The target was a rubrerythrin diiron-binding domain-containing protein from unclassified Euryarchaeota.

Target sequence: MTYSYDEVALECEFAQCRTFGSVIRYALDLEMTAAAFYDDAKNKGLVKDAVADLFEKLATEHKKRKDLLEHTRREKLNEMILEPIDNIDSAMFKPELKKLSELDAKGAIAQALELEDKSNQFYAEASKEAKSLLAEAARILVKMGKENSENASKLKALQ

Starting binder sequence: NNSSEASEEEIKEITNTTIEQIFDILEKDDKEEILKELKELEDKLKQLIKEVAQQPPSEGNEFLIFVLKDLIFYVKDQIKEVENQ

In silico complex, binder last:
């Protein structure tokens, strides 16, 4: 685990995502936040049984998504940093984050849904901004958004 | 622009040069040397932001600062990755 959920600060220093690379950077922050949340909630015993099993799988999924995004950024790092897009206001997609000490088991599922829903919304909007040079990155974001929707359905089934 | 505004070509040159430096550092064998040089590069980029911020505001300089912050983010991310090896 690379960092603690309660110490996460989704502070978008770039309130406006002005390049596709800044989109990917915010996506990385969202994935790291989700992975940390699922790991920490499970490890602290906030959730049990089927919910704990799902959280373990979702933590693994978000770590793999983080790795894929990092690889995608590195392959085209120059273009990621330099290629402008129409601005995306990342603050519109910032999940509300409650500390684990403030959550019970039901609250943990609600927090998970907030993370998955906000990421889904961000990926749907961000994928529209890629030009042909970055079309594969856009396809990756579309797929990730669909996965967020599937994750939300699984979480709702356990509420 | 003139002497105070970063041109598109200058921003590309700074970016490409910095990326080359990052990858050259990461290819080294010694973890402690990699960390030292990445932290030194981070400091150089921060100093460059301060120098650009002393110039009159302009669209070119605002974008250069944006790019430099993105490069710093990438360097910090690489430092974390190396520390976790």
């Amino acid at each position: 685990m690379t960092y603690s959920y309660d110490e996460v600060a989704l502070e978008c220093e770039f309130a406006q995502c002005r390049t596709f690379g800044s989109v990917i950077r915010y996506a990385l922050d969202l994935e790291m936040t989700a992975a940390a949340f699922y790991d920490d909630a499970k490890n602290k015993g906030l959730v049990k049984d089927a919910v704990a099993d799902l959280f373990e799988k979702l933590a693994t999924e978000h770590k793999k998504r983080k790795d894929l995004l990092e690889h995608t950024r590195r392959e085209k790092l120059n273009e990621m940093i330099l290629e402008p897009i129409d601005n995306i206001d990342s603050a519109m997609f910032k999940p509300e984050l409650k500390k684990l000490s403030e959550l019970d088991a039901k609250g943990a599922i609600a927090q998970a849904l907030e993370l998955e829903d906000k990421s889904n919304q961000f990926y749907a909007e961000a994928s529209k901004e890629a030009k042909s040079l970055l079309a594969e990155a856009a396809r990756i974001l579309v797929k990730m958004g669909k996965e967020n929707s599937e994750n939300a359905s699984k979480l709702k089934a356990l509420q | 622009n003139n002497s105070s505004e970063a041109s598109e070509e200058e921003i590309k040159e700074i970016t490409n040069t910095t990326i080359e430096q990052i990858f050259d550092i990461l290819e080294k064998d010694d973890k402690e040397e990699i960390l030292k040089e990445l932290k030194e590069l981070e400091d150089k980029l921060k100093q460059l932001i301060k120098e650009v911020a002393q110039q009159p505001p302009s669209e070119g300089n605002e974008f250069l600062i944006f790019v430099l912050k993105d490069l710093i983010f990438y360097v910090k991310d690489q430092i974390k990755e190396v520390e976790n090896q």

All structures and binding effects described here were predicted by computation, and none was measured.

In round 1, with Phe23Ser, the binder was predicted to hold the target less firmly than the template (the best design so far, here the starting one). Phe23, in the binder's first helix, had rested against the target's Arg74 and Leu77. Small, polar serine probably could not replace that nonpolar surface, and the variant could not be placed reliably. The template was kept.

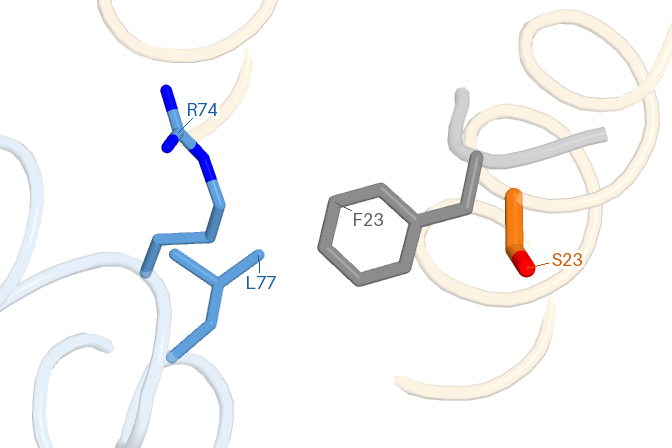
Phe23Ser beside the target's Arg74 and Leu77, with the old side chain gray, the new one orange and target residues blue. Throughout, dashed lines are the polar contacts of just the one model drawn; the discussion ignores those that don't recur across predictions.

After Asp70Lys in round 2, the modelled binder held on far more loosely than the template. Asp70, in the third helix, had formed a salt bridge with the target's Arg25. Lysine presumably turned that attraction into repulsion, and no dependable binding arrangement emerged. Asp70 stayed.

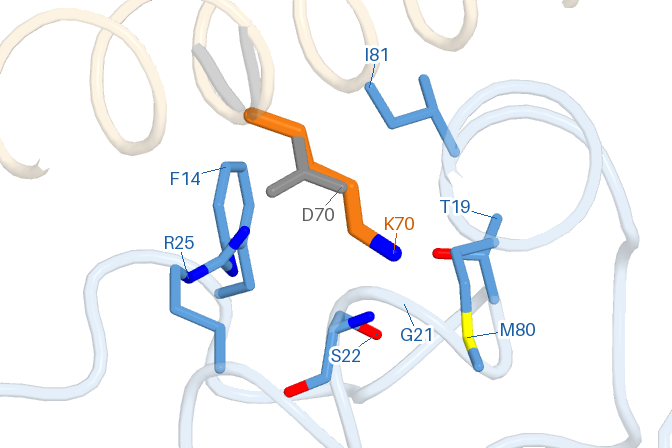
Asp70Lys laid onto the template's pose, near the target's Thr19, Ser22, Arg25 and Ile81.

In round 3's Val67Met variant, the predicted interaction was weakened. Valine had nestled against the target's Ile81 from the third helix, whereas the variant's position was uncertain. Methionine is also hydrophobic, so its length or flexibility may have been the difficulty. Valine was retained.

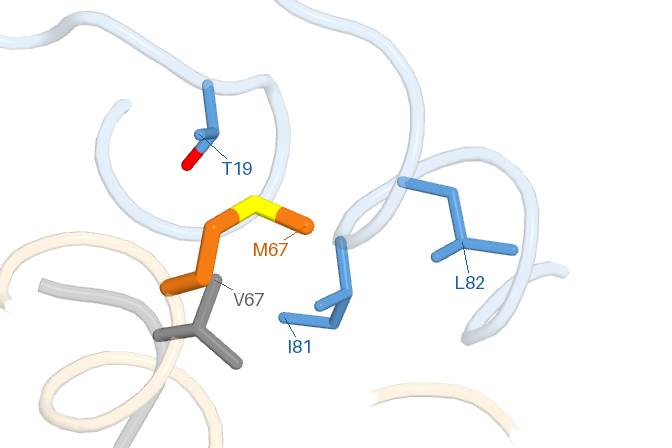
Val67Met with the target's Thr19, Ile81 and Leu82.

When round 4 introduced Asp70Val, the target was predicted to find the binder a far looser partner. Valine could not form the salt bridge to the target's Arg25, and the complex was again poorly defined. Since a neutral side chain fared badly too, losing the carboxylate may have mattered more than lysine's positive charge. The template stood.

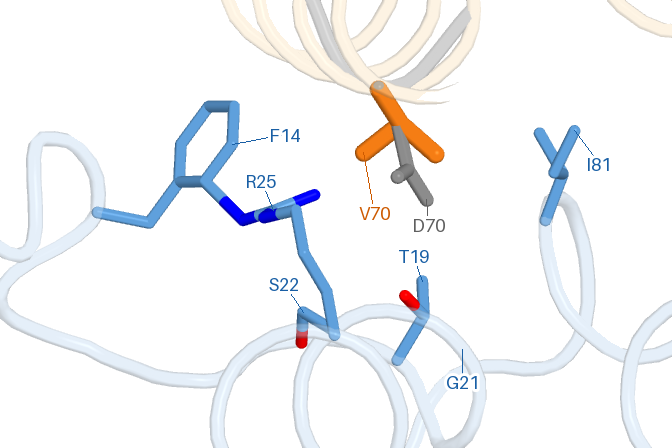
Asp70Val superimposed on the template's pose, near the target's Thr19, Ser22, Arg25 and Ile81.

With Ile19Ala in round 5, the binder's computed hold was less firm. Isoleucine, in the first helix, had lain against the target's Leu77 and Asn78, which alanine only grazed. A lone methyl group was probably too short to fill the space, and the substitution was dropped.

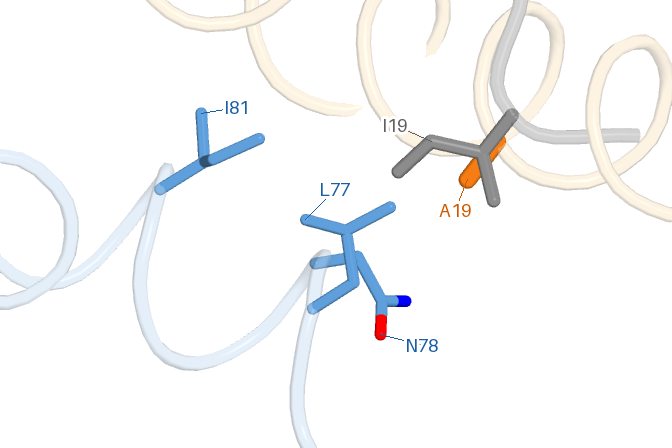
Ile19Ala facing the target's Leu77, Asn78 and Ile81.

After Asp77Tyr in round 6, the binder was expected to hold on more loosely than the template. Asp77, in the third helix, had made a salt bridge with the target's Arg73. Bulky, uncharged tyrosine could not reproduce that pairing, which may explain why the variant had no clear placement. Aspartate remained.

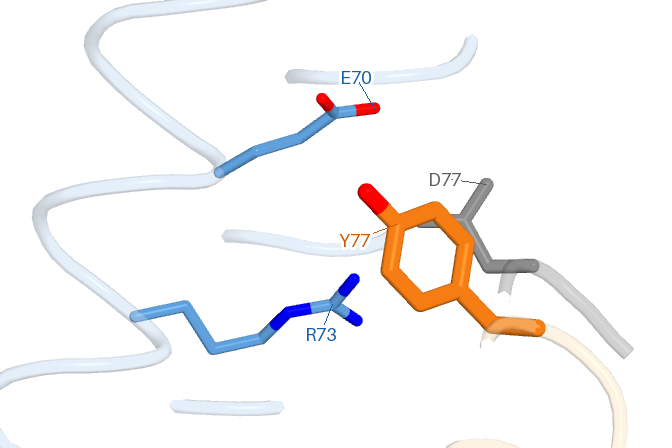
Asp77Tyr beside the target's Glu70 and Arg73.

In the Phe73Gly variant of round 7, the modelled interaction was strengthened. The ring had leaned on the target's Arg25 from the third helix, while glycine made little contact with it. Elsewhere, the binder's Phe63 gained a contact with the target's Pro84. Glycine usually destabilizes helices, but removing the ring may have let the partners settle together better. This variant became the template.

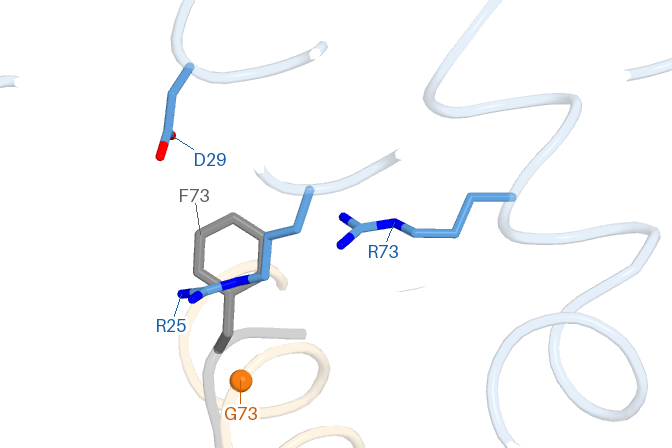
Phe73Gly with the target's Arg25, Asp29 and Arg73.

When round 8 added Ile19Val, the target was predicted to find the binder a tighter partner. Valine, one carbon smaller, kept isoleucine's contacts with the target's Leu77 and Asn78, so the contacts alone did not explain the gain. Taken with alanine, the result suggested a site that suited a compact branched side chain still long enough to reach. Val19 joined Gly73 in the template.

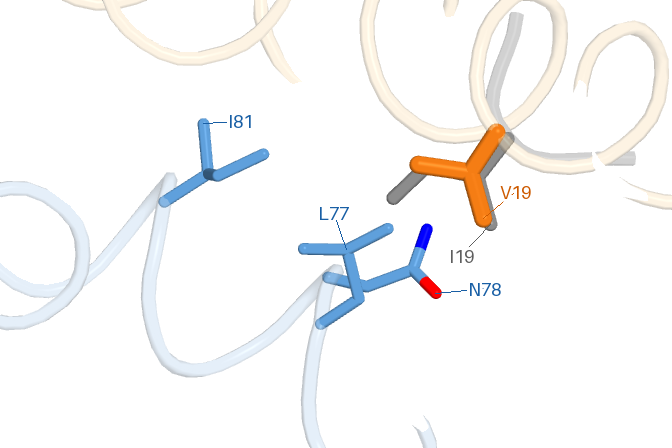
Ile19Val facing the target's Leu77, Asn78 and Ile81.

With Lys80Trp in round 9, the binder was predicted to hold the target less firmly. Lysine, in the third helix, had only brushed the target's Tyr3, whereas tryptophan pressed against it. The binder's Phe66 also gained contact with the target's Thr19, and the binder's Glu81 moved away from the like-charged target Glu70. However, Phe63 lost the target's Pro84, so the large ring may have shifted the binder at a net cost. Lys80 was kept.

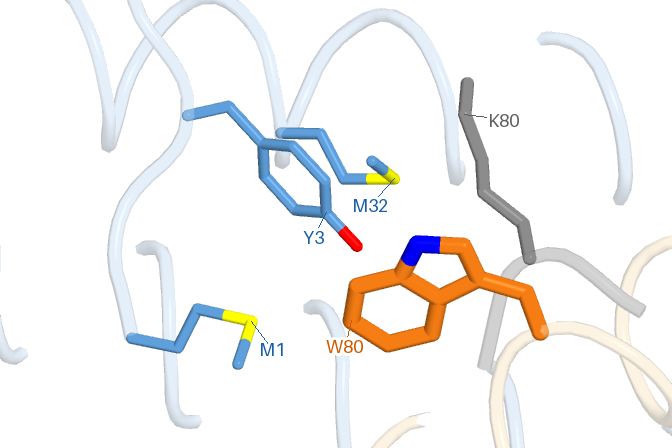
Lys80Trp near the target's Met1, Tyr3 and Met32.

After Asn16Arg in round 10, the computed grip was looser than the template's. Asn16, in the first helix, had hydrogen-bonded to the target's Asn78, which arginine scarcely reached. The short amide probably offered a geometry that the long, charged side chain could not match. The template was unchanged.

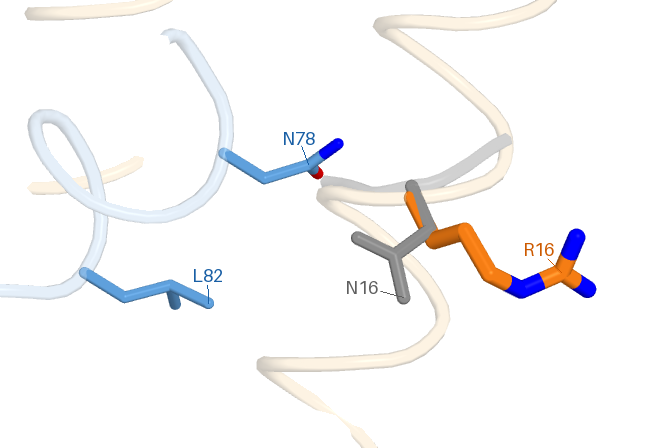
Asn16Arg beside the target's Asn78 and Leu82.

In round 11's Leu71Tyr variant, the predicted interaction was greatly weakened. Leucine, in the third helix, had sat against the target's Ile81, and with tyrosine no trustworthy arrangement was found. The rigid, hydroxyl-tipped ring was probably the wrong shape for this nonpolar contact. Leucine stayed.

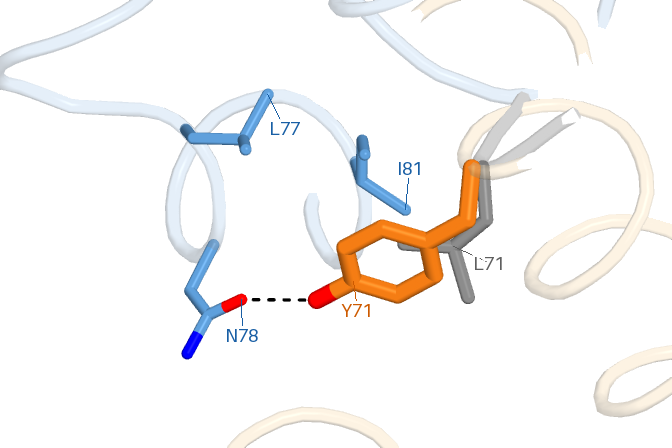
Leu71Tyr with the target's Leu77, Asn78 and Ile81.

When round 12 applied Asp70Lys to the updated template, the target was again predicted to find the binder a far looser partner. Asp70 now hydrogen-bonded to the target's Thr19 and lay against its Ile81, while the lysine variant could not be positioned with confidence. The cost therefore seemed to go beyond one salt bridge, since neither lysine nor valine can accept a side-chain hydrogen bond. Asp70 was retained.

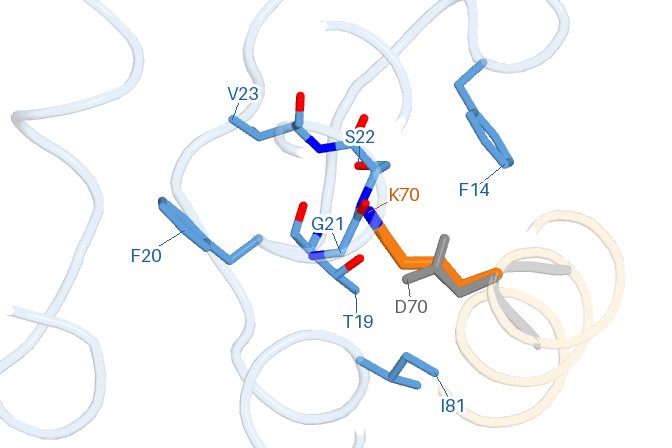
Asp70Lys laid onto the template's pose, near the target's Thr19, Gly21, Ser22 and Ile81.

With Leu71Ile in round 13, the modelled binder held the target less firmly. Both isomers touched the target's Ile81, so no lost contact accounted for the result. Isoleucine branches closer to the backbone, and together with tyrosine it suggested that leucine's particular shape mattered. The substitution was discarded.

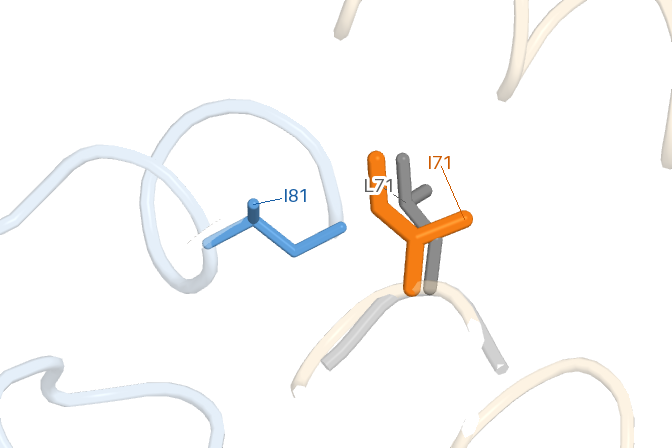
Leu71Ile against the target's Ile81.

After Tyr74Ile in round 14, the binder was expected to hold on far more loosely than the template. Tyrosine, in the third helix, had spanned the target's Arg73 and Leu77, whereas the variant's placement was unresolved. Isoleucine probably lacked the reach and flat face needed to cover both residues. Tyr74 remained.

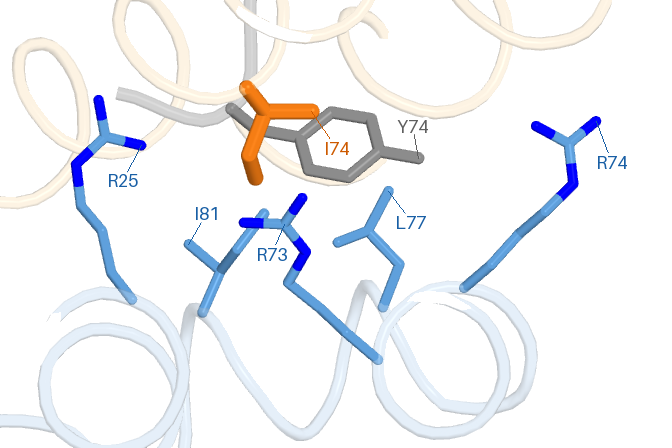
Tyr74Ile among the target's Arg25, Arg73, Arg74, Leu77 and Ile81.

In the Thr15Ile variant of round 15, the computed interaction was greatly weakened. Like threonine, isoleucine contacted the target's Ile81 and Leu82 from the first helix. Elsewhere, the binder's Phe66 gained contacts with the target's Thr19 and Ser22, Phe63 lost the target's Pro84, and the binder's Glu81 left the vicinity of the target's Glu70. The pattern resembled that of Lys80Trp, hinting that extra bulk had again displaced the binder. Threonine was kept.

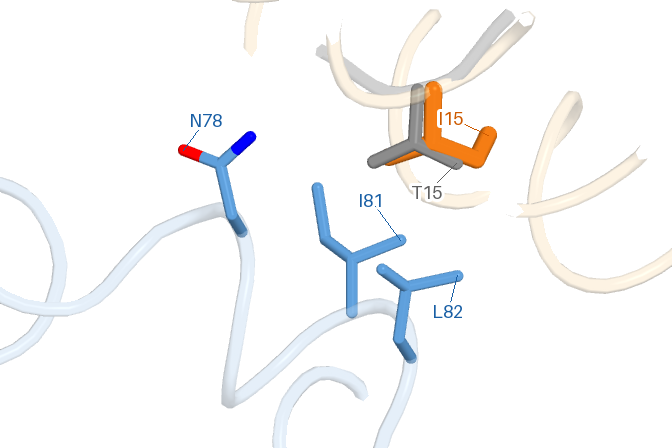
Thr15Ile beside the target's Asn78, Ile81 and Leu82.

When round 16 introduced Phe66Pro, the target was predicted to find the binder a tighter partner. Proline, in the third helix, preserved phenylalanine's contact with Arg18 in a target loop, and the binder's Asp70 gained a hydrogen bond to the backbone of the target's Ser22. Although proline often disrupts helices, its compactness may have let Asp70 approach more closely. Pro66 entered the template alongside Val19 and Gly73.

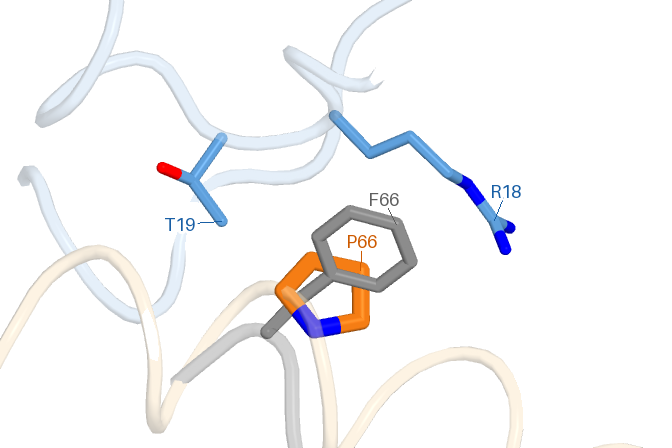
Phe66Pro next to the target's Arg18 and Thr19.

With Pro66Tyr in round 17, the binder's predicted hold was far less firm. Proline had touched the target's Arg18. Tyrosine lay against the target's Phe14, Arg18, Thr19 and Ser22, and hydrogen-bonded to Ser22 and to the backbone of Gln16 and Arg18. Yet the binder's Asp70 lost both its contact with the target's Gly21 and its bond to the Ser22 backbone. A ring as large as tyrosine's or phenylalanine's seemed to hinder Asp70, which apparently mattered more than the added contacts. Pro66 stayed.

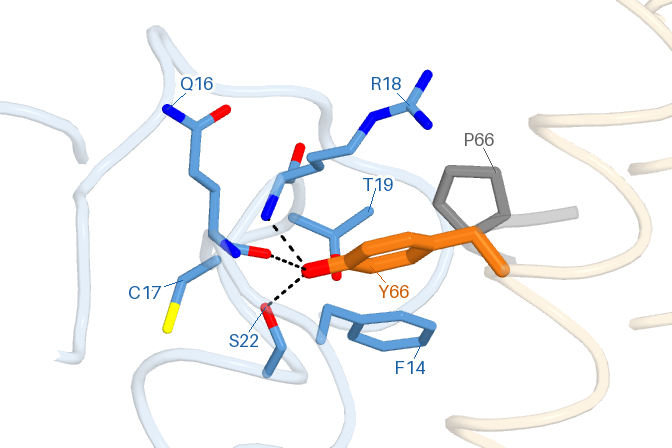
Pro66Tyr among the target's Phe14, Gln16, Arg18, Thr19 and Ser22.

After Lys69His in round 18, the modelled binder held on about as tightly as the template. Lysine, in the third helix, had only skimmed the target's Glu13 and Gln16, and histidine made no lasting contact. This peripheral position probably contributed little either way, and the template was kept.

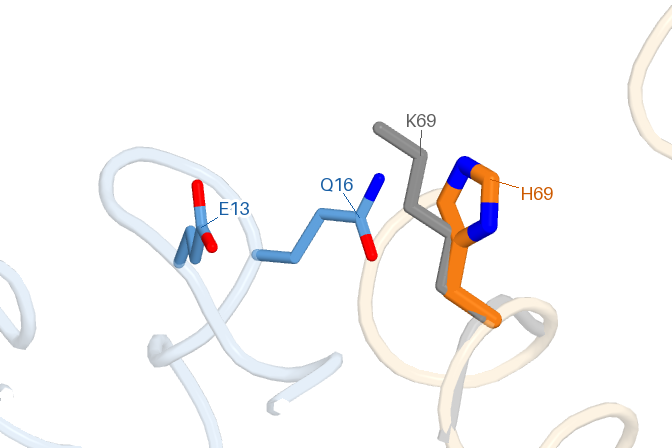
Lys69His near the target's Glu13 and Gln16.

The best design overall was therefore the one from round 16, carrying Ile19Val, Phe66Pro and Phe73Gly. It was predicted to bind far better than the starting design, with a confidently modelled interface.

Final binder sequence: NNSSEASEEEIKEITNTTVEQIFDILEKDDKEEILKELKELEDKLKQLIKEVAQQPPSEGNEFLIPVLKDLIGYVKDQIKEVENQ

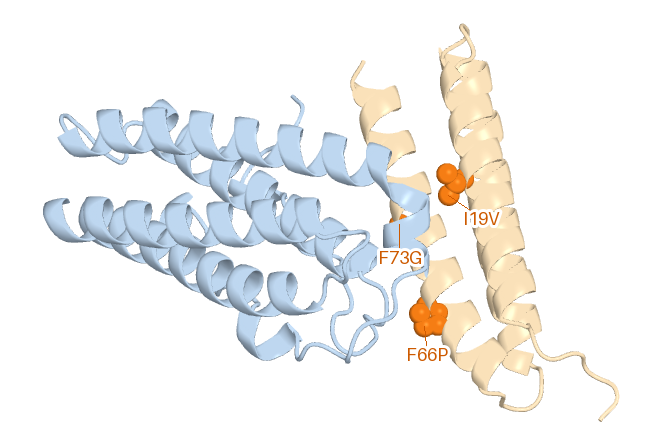
The whole final complex, with the target pale blue, the binder pale orange and the side chains that differ from the start shown as orange spheres.

The predictions favored a binder whose first and third helices fitted closely around the target's Leu77, Ile81 and Leu82. In the first helix, that meant small threonine at 15, compact branched valine at 19, aromatic phenylalanine at 23, and asparagine at 16 to hydrogen-bond with the target's Asn78. In the third, it meant valine at 67 and leucine at 71 against the target's Ile81, and tyrosine at 74 across its Arg73 and Leu77. The binder's Phe63, never varied, covered the target's Thr19, Leu82 and Pro84.

The favored polar anchors were aspartates at binder positions 70 and 77. In the final model, Asp70 hydrogen-bonded to the target's Thr19 and Ser22 backbone, while Asp77 formed salt bridges with its Arg25 and Arg73. Small residues were preferred nearby: proline at 66, and glycine at 73, whose backbone hydrogen-bonded to the target's Arg25.

The predictions argued against replacing either aspartate, giving up the rings at binder positions 23 and 74, shrinking 19 to alanine, or reshaping 71. They also disfavored extra bulk at 15, 16, 66, 67 and 80, even where it added contacts. All the predicted gains came from smaller side chains that left the anchors in place.